# Nanobody substitutions against a bacterial flavoprotein domain-containing protein

The target is a bacterial flavoprotein domain-containing protein.

Target sequence: MFDILVLLPCTGNTIAKLANGITDTPALMAAKAHLRNNRPLLISLSTNDALGMNMKNIGILMNTKHIFFIPFAQDNPGKKPNSMISHTELLIPSIEAALEGRQIQPVIGGAPCVE

Starting nanobody, numbered sequentially along its chain: QVQLVESGGGPVEAGGSLRLSCAASGRTFSNIWFAWFRQAPGKEREFLSVLVGSTGITSIADSVKGRFTMSRDPAKITVYLQMNGLKPEDTAVYYCAAEYVDDDGVLAINLKEADWGQGTQVTVSS

Here is the predicted structure of the unmutated complex.
């Protein structure tokens, strides 16, 4: 059985609440329970303020044990310079890596490069 | 609590194609996700694909990428797995899984809590 929780999308409000320990929705309560039980939580980031006010909250979550991210990047740097979204086609590889305790790479900037 | 009915399995020659269907019991595509898995005899269950119902976002496992695609019928609560270029190694029972989630605006995909269909056998002869 695959014991993992995925938040998709994980919006700016959800990121901020999770980073600050607020559990006022069923999804946030489930995320906190997963982390308390040392089970992986996979974040599919989607927010217009990732490089703005939510940058600190993303940093908190990236430095938290058992939290993993689907790789993400700026979706429209010309018109939405602070916005980032996840490469959701990488959902299954990200789940598989997170179940092994690994963050799939590269986590920021683009789709995986073939090496 | 979601009832799932898979169909479309059966025997097929190597190189052939099949389309599996999974019909979910009676709600909307909002706040549901679907997945396909398979299990060959003596092997662990393999995660093949996932589709987020509201957005149509899909992900396909590397082992079958380029040969299998997942899609949905927007008019029904039904998803498909199109399997092309079938090989004997694809012989397995194929399972559909799904979960309705109740959160407003956040889809919390909990794979452990999914509901499962009974499975459909695919047999690829050489």

All structures and binding outcomes here are computed rather than measured.

## Binder L111 and its surroundings

The first variant is S59L/L111T. Binder S59, in CDR2, hydrogen-bonds to the backbone of target E89, L91 and I92, while L111, in CDR3, rests against target F2, I4 and I95. The pair greatly hurts predicted binding, and the starting design remains the running best. No reliable complex emerges. Leucine lacks serine's hydroxyl and threonine offers less nonpolar surface than leucine, so either substitution could be responsible.

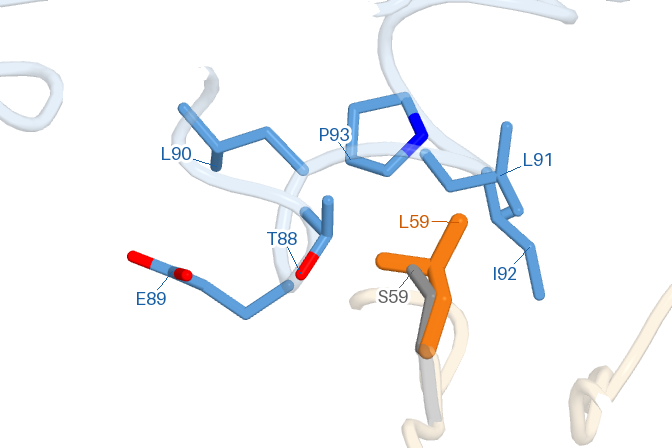
S59L overlaid on the earlier pose near target E89, L91 and I92, with the old side chain gray, the new one orange and target residues blue. Dashes in these pictures mark polar contacts in a single prediction; the text counts only contacts that most of the models share.

I57Q/L111Y replaces binder I57, which touches target T88, and the same CDR3 leucine. The variant is predicted to fall far short of the running best. Q57 still meets target T88, but Y111 keeps only target F2. Binder K112 loses its backbone bond to F2, although binder V52 reaches target L8. Tyrosine may fit poorly where leucine sat.

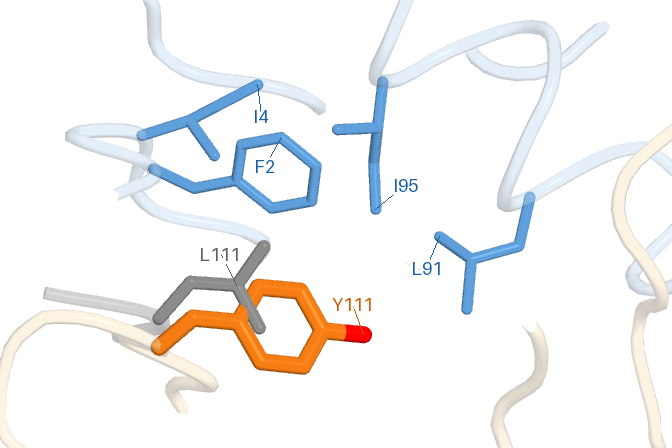
L111Y beside target F2, I4, L91 and I95.

N110G/L111Q changes that leucine together with binder N110, which lies against target L5. With these substitutions, the nanobody is expected to bind far less strongly. It cannot be placed with confidence. Glycine may loosen the strand, and glutamine puts a polar amide into a nonpolar patch.

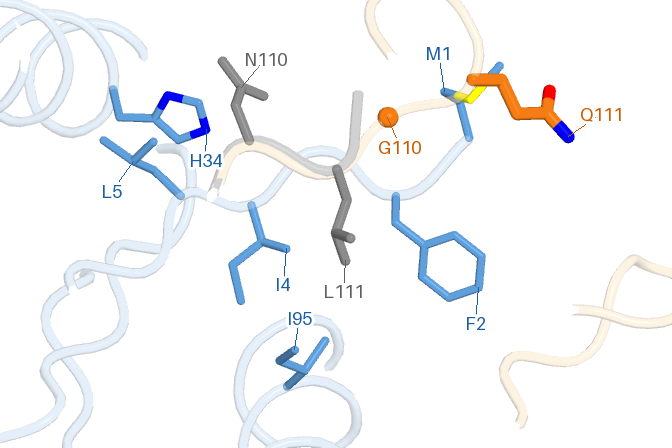
N110G/L111Q overlaid on the earlier pose near target F2, I4, L5 and I95.

## CDR3 along the target strand and neighboring helix

Consider D103V/I109M. Binder D103 grazes target P26 and A27, and I109 contacts target V6 and pairs with its backbone. Predicted affinity is about level with the running best, which stays. V103 finds no lasting partner, while M109 preserves the interactions with target V6, plausibly because backbone pairing does not require one particular side chain.

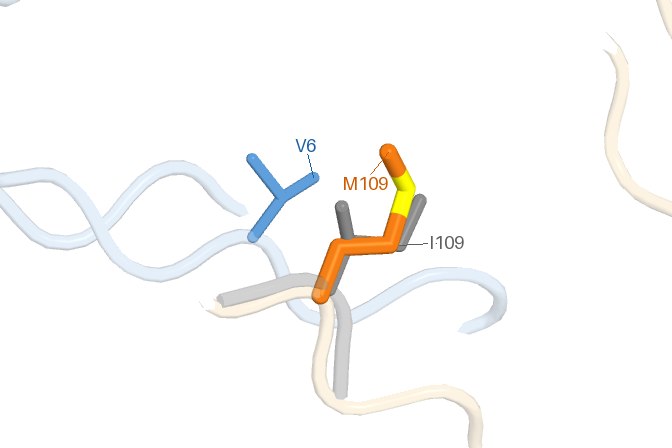
I109M beside target V6.

In L107H/A108H, the outgoing leucine shares a backbone hydrogen bond with target L8, and the alanine touches target A27. The pair helps predicted binding and becomes the running best. H107 keeps the bond and adds target P9, while H108 reaches target L5 and L7 as well as A27. Binder V52 and V106 gain target L8 and T25, respectively. Broader coverage of the strand probably helps, though neither histidine can be credited alone.

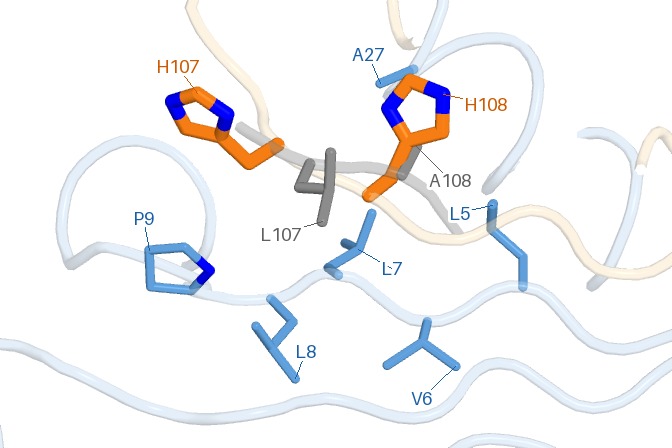
L107H/A108H along target L5 through P9 and A27.

E99N/D102I replaces two acidic binder residues with no persistent target contact. The variant is predicted to outperform the running best and is carried forward. N99 remains unengaged and I102 only brushes target L5 and A30, but the pose shifts. Binder G105 takes over the backbone bond to target L8 from H107, which now pairs with target V6. Binder V106 trades target T25 for L5 and L7, and binder V52 leaves target L8. CDR3 appears to slide by two residues, and this register, or the reduced charge, may suit the nonpolar surface better.

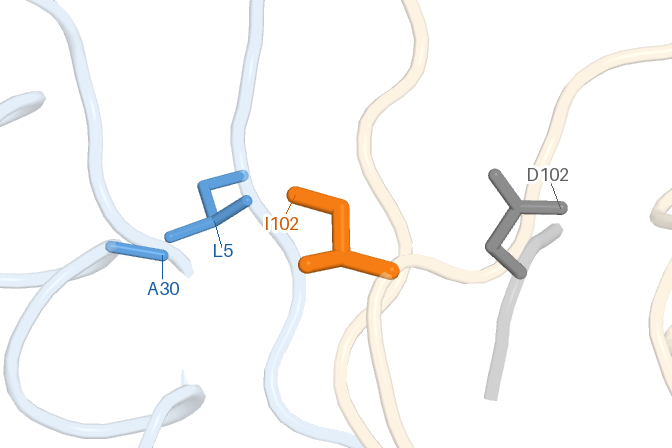
D102I near target L5 and A30, with the old binder overlaid on the new pose.

Next is D103T/H107M. Binder D103 now touches target P26, and H107 contacts target V6 and L8 and hydrogen-bonds to their backbones. So altered, the nanobody is expected to bind more strongly, and it becomes the running best. T103 covers target P26 and A27, M107 keeps the interactions with target V6, and binder I102 settles against target A30. A closer fit to the helix may outweigh the lost interactions with target L8.

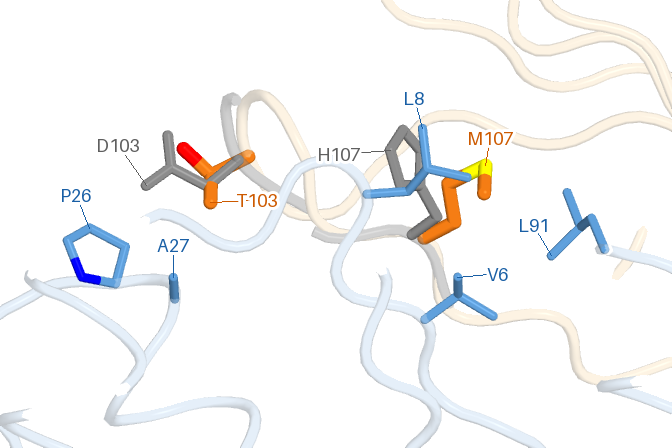
D103T/H107M with target V6, L8, P26 and A27.

## CDR2 and CDR3 across the target's nonpolar face

Consider V52G/H108R. Binder V52 skims target L91, while H108 now hydrogen-bonds to target D3 and leans on L5. Predicted affinity drops sharply relative to the running best. G52 has no stable contact, and R108 keeps target L5 and forms a salt bridge with D3. These contacts do not explain so large a loss, though glycine might destabilize CDR2.

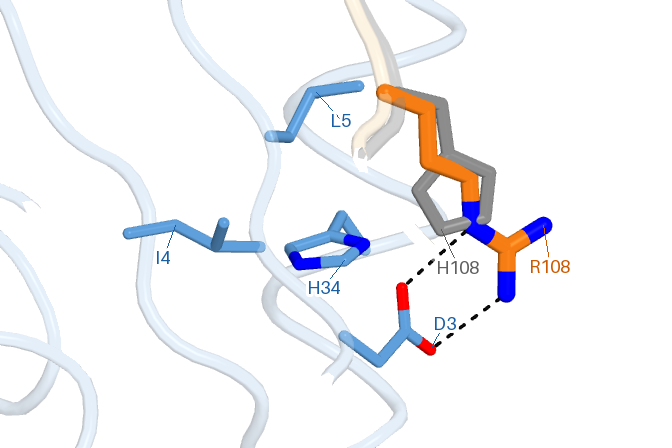
H108R beside target D3, I4, L5 and H34.

V50I/I109L alters binder V50, which sits against target L91 and I92, and I109, which touches target F2 and pairs with the I4 backbone. The pair neither helps nor hurts predicted binding appreciably and is not kept. I50 has the same partners, and L109 retains the backbone bond while its side chain meets target I4, V6 and I95. Both positions seem to accept similar aliphatic residues.

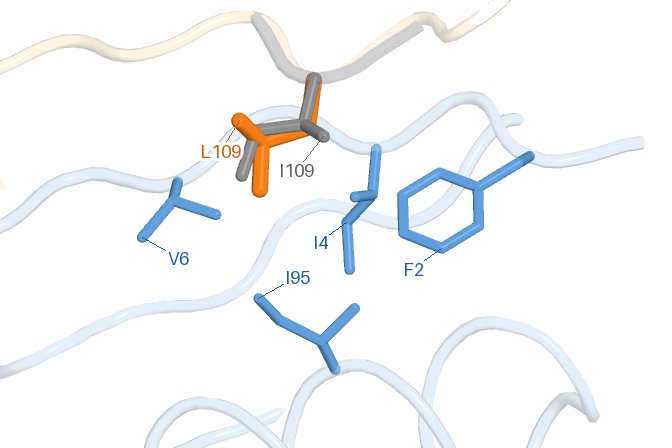
I109L among target F2, I4, V6 and I95.

S59I/I102K removes the serine bonded to the backbone of target E89, L91 and I92, and the isoleucine against target A30. The variant is predicted to underperform the running best by a wide margin. No dependable binding geometry results. Isoleucine cannot reproduce the hydroxyl's bonds, and lysine brings charge to a nonpolar contact, so both may contribute.

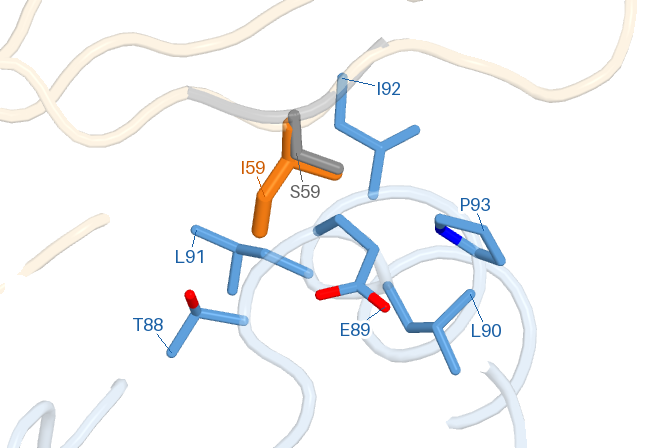
S59I overlaid on the earlier pose near target E89, L91 and I92.

## The flanks of the CDR3 strand

V101L/L111P changes binder V101, which has no regular target partner, and L111, which now touches target F2 and bonds to its backbone. This nanobody is expected to bind about as strongly, so the running best stands. L101 stays unengaged, P111 keeps the contact with target F2, and binder M107 gains target L8. The backbone bond is gone, consistent with proline's missing amide hydrogen. In this register, nonpolar contact at 111 may matter more than that bond.

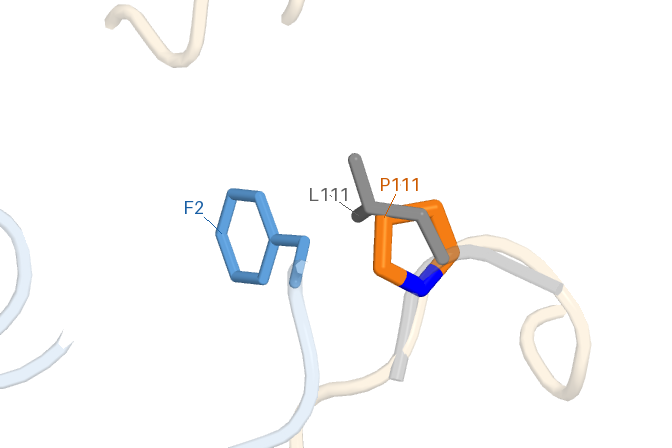
L111P beside target F2.

Consider I102S/L111N, which replaces the binder's nonpolar side chains on target A30 and F2. Predicted affinity is lower than for the running best. S102 loses its hold, although N111 keeps the backbone bond and touches target M1 and F2. Binder D104 gains contact and a hydrogen bond with target A27, but binder T103, V106 and M107 lose target P26, L7 and V6, respectively. The new polar bond apparently does not repay the lost packing.

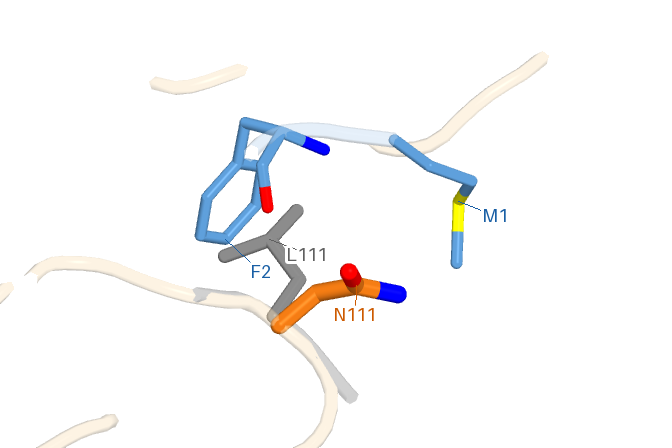
L111N beside target M1 and F2.

## The target's T88 loop and the paired strands

S59W/H108L replaces the serine that bonds to the backbone around target L91, and the histidine that engages target D3 and L5. The pair severely hurts predicted binding. The nanobody's placement is too uncertain to assign contacts. Tryptophan is probably too bulky for the serine's site, and leucine's side chain cannot hydrogen-bond to target D3.

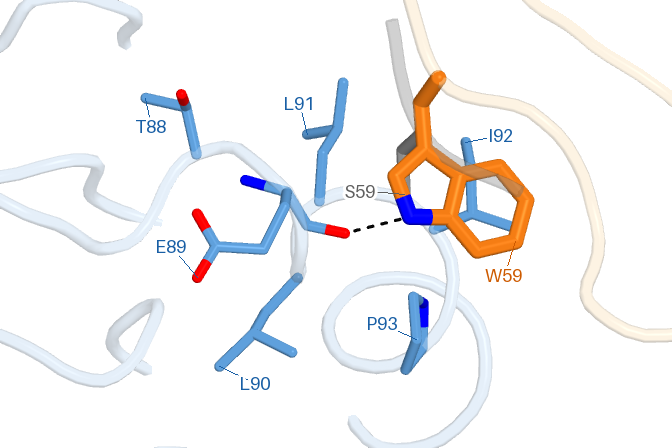
S59W overlaid on the earlier pose near target T88 through P93.

In I57N/M107L, the old isoleucine touches target T88, and the methionine contacts target V6 and pairs with its backbone. The variant is predicted to trail far behind the running best. N57 hydrogen-bonds to target T88, L107 keeps the backbone pairing but contacts target L8 instead, and binder I102 loses target A30. Both variants with an amide at 57 fare poorly, which hints at a nonpolar preference, but neither isolates it.

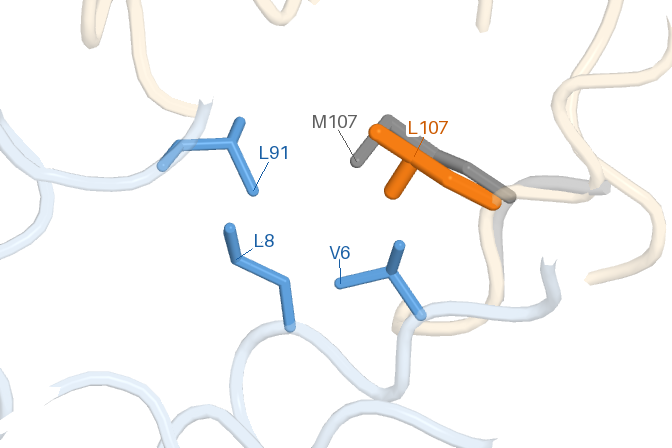
M107L among target V6, L8 and L91.

I109W/L111M changes two binder residues that touch target F2 and pair with the backbones of target I4 and F2, respectively. With these substitutions, binding is expected to be much weaker. Those interactions survive, and binder W33 gains target V6, L8 and L91. However, binder I102, M107 and N110 lose their packing against target A30, V6 and D3. The large indole may displace the rest of CDR3.

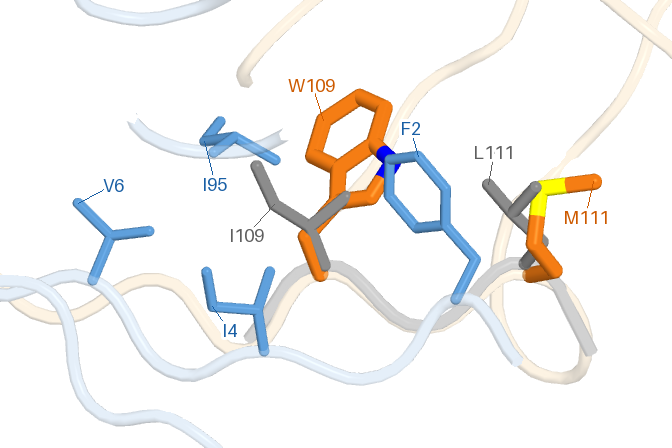
I109W/L111M with target F2, I4, V6 and I95.

Consider S59D/H108G, where the serine bonds to the backbone of target E89, L91 and I92 and the histidine meets target D3 and L5. Predicted affinity is greatly lowered. D59 is modelled without the bond to target E89, and G108 only grazes the strand. Binder I102 moves from target A30 to F2, and binder I109 gains a backbone bond to target D3 and contact with I4. The binder's framework residues F37 and F47 both lose target F2. A carboxylate near backbone carbonyls, the missing histidine, or both may unsettle the interface.

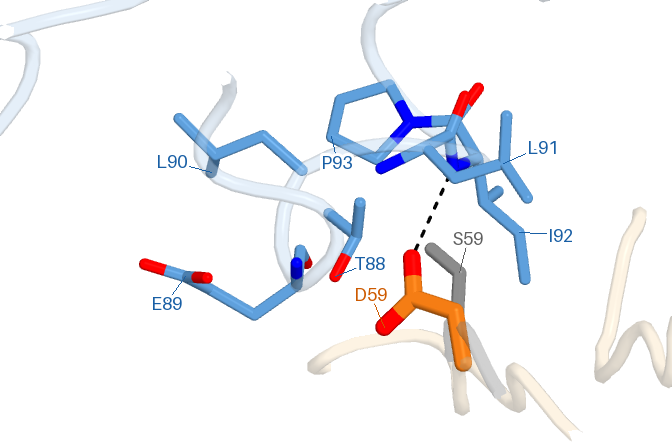
S59D beside target E89, L91 and I92.

## What the target wants from a binder

The best design overall carries E99N/D102I/D103T/L107M/A108H. It is predicted to bind far better than the start, with a confidently modelled interface.

Final sequence: QVQLVESGGGPVEAGGSLRLSCAASGRTFSNIWFAWFRQAPGKEREFLSVLVGSTGITSIADSVKGRFTMSRDPAKITVYLQMNGLKPEDTAVYYCAANYVITDGVMHINLKEADWGQGTQVTVSS

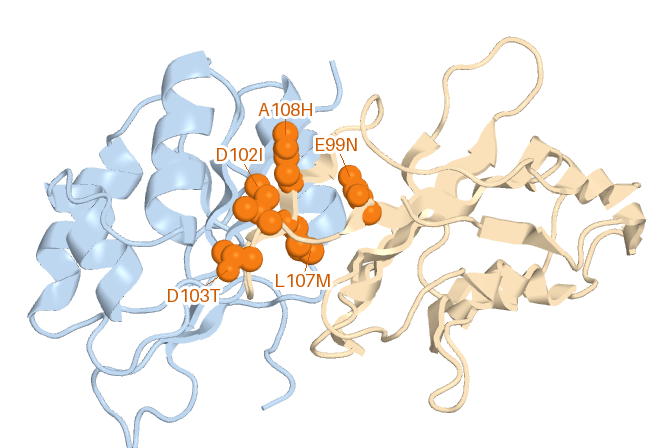
The whole final complex, with the target pale blue, the binder pale orange and side chains that differ from the start as orange spheres.

The predictions favor a CDR3 that runs alongside the target strand, with binder G105, M107, I109 and L111 pairing with the backbones of target L8, V6, I4 and F2. Because substitutions came in pairs, individual side-chain preferences are inferences. Medium-sized nonpolar residues suit binder positions 107, 109 and 111, and histidine at 108 serves both target D3 and L5. Against the helix bearing target P26, A27 and A30, the favored combination is a nonpolar residue at binder 102 and threonine at 103.

Elsewhere, the predictions favor the small hydroxyl of binder S59 against the backbone of target E89, L91 and I92, supported by nonpolar binder F37, F47, V50 and I57. They disfavor variants with larger or charged residues at 59, polar residues at 57, 102 or 111, bulky aromatics at 109 or 111, replacements for H108, or glycine at 52 or 110. An added salt bridge or hydrogen bond does not by itself signal better predicted binding.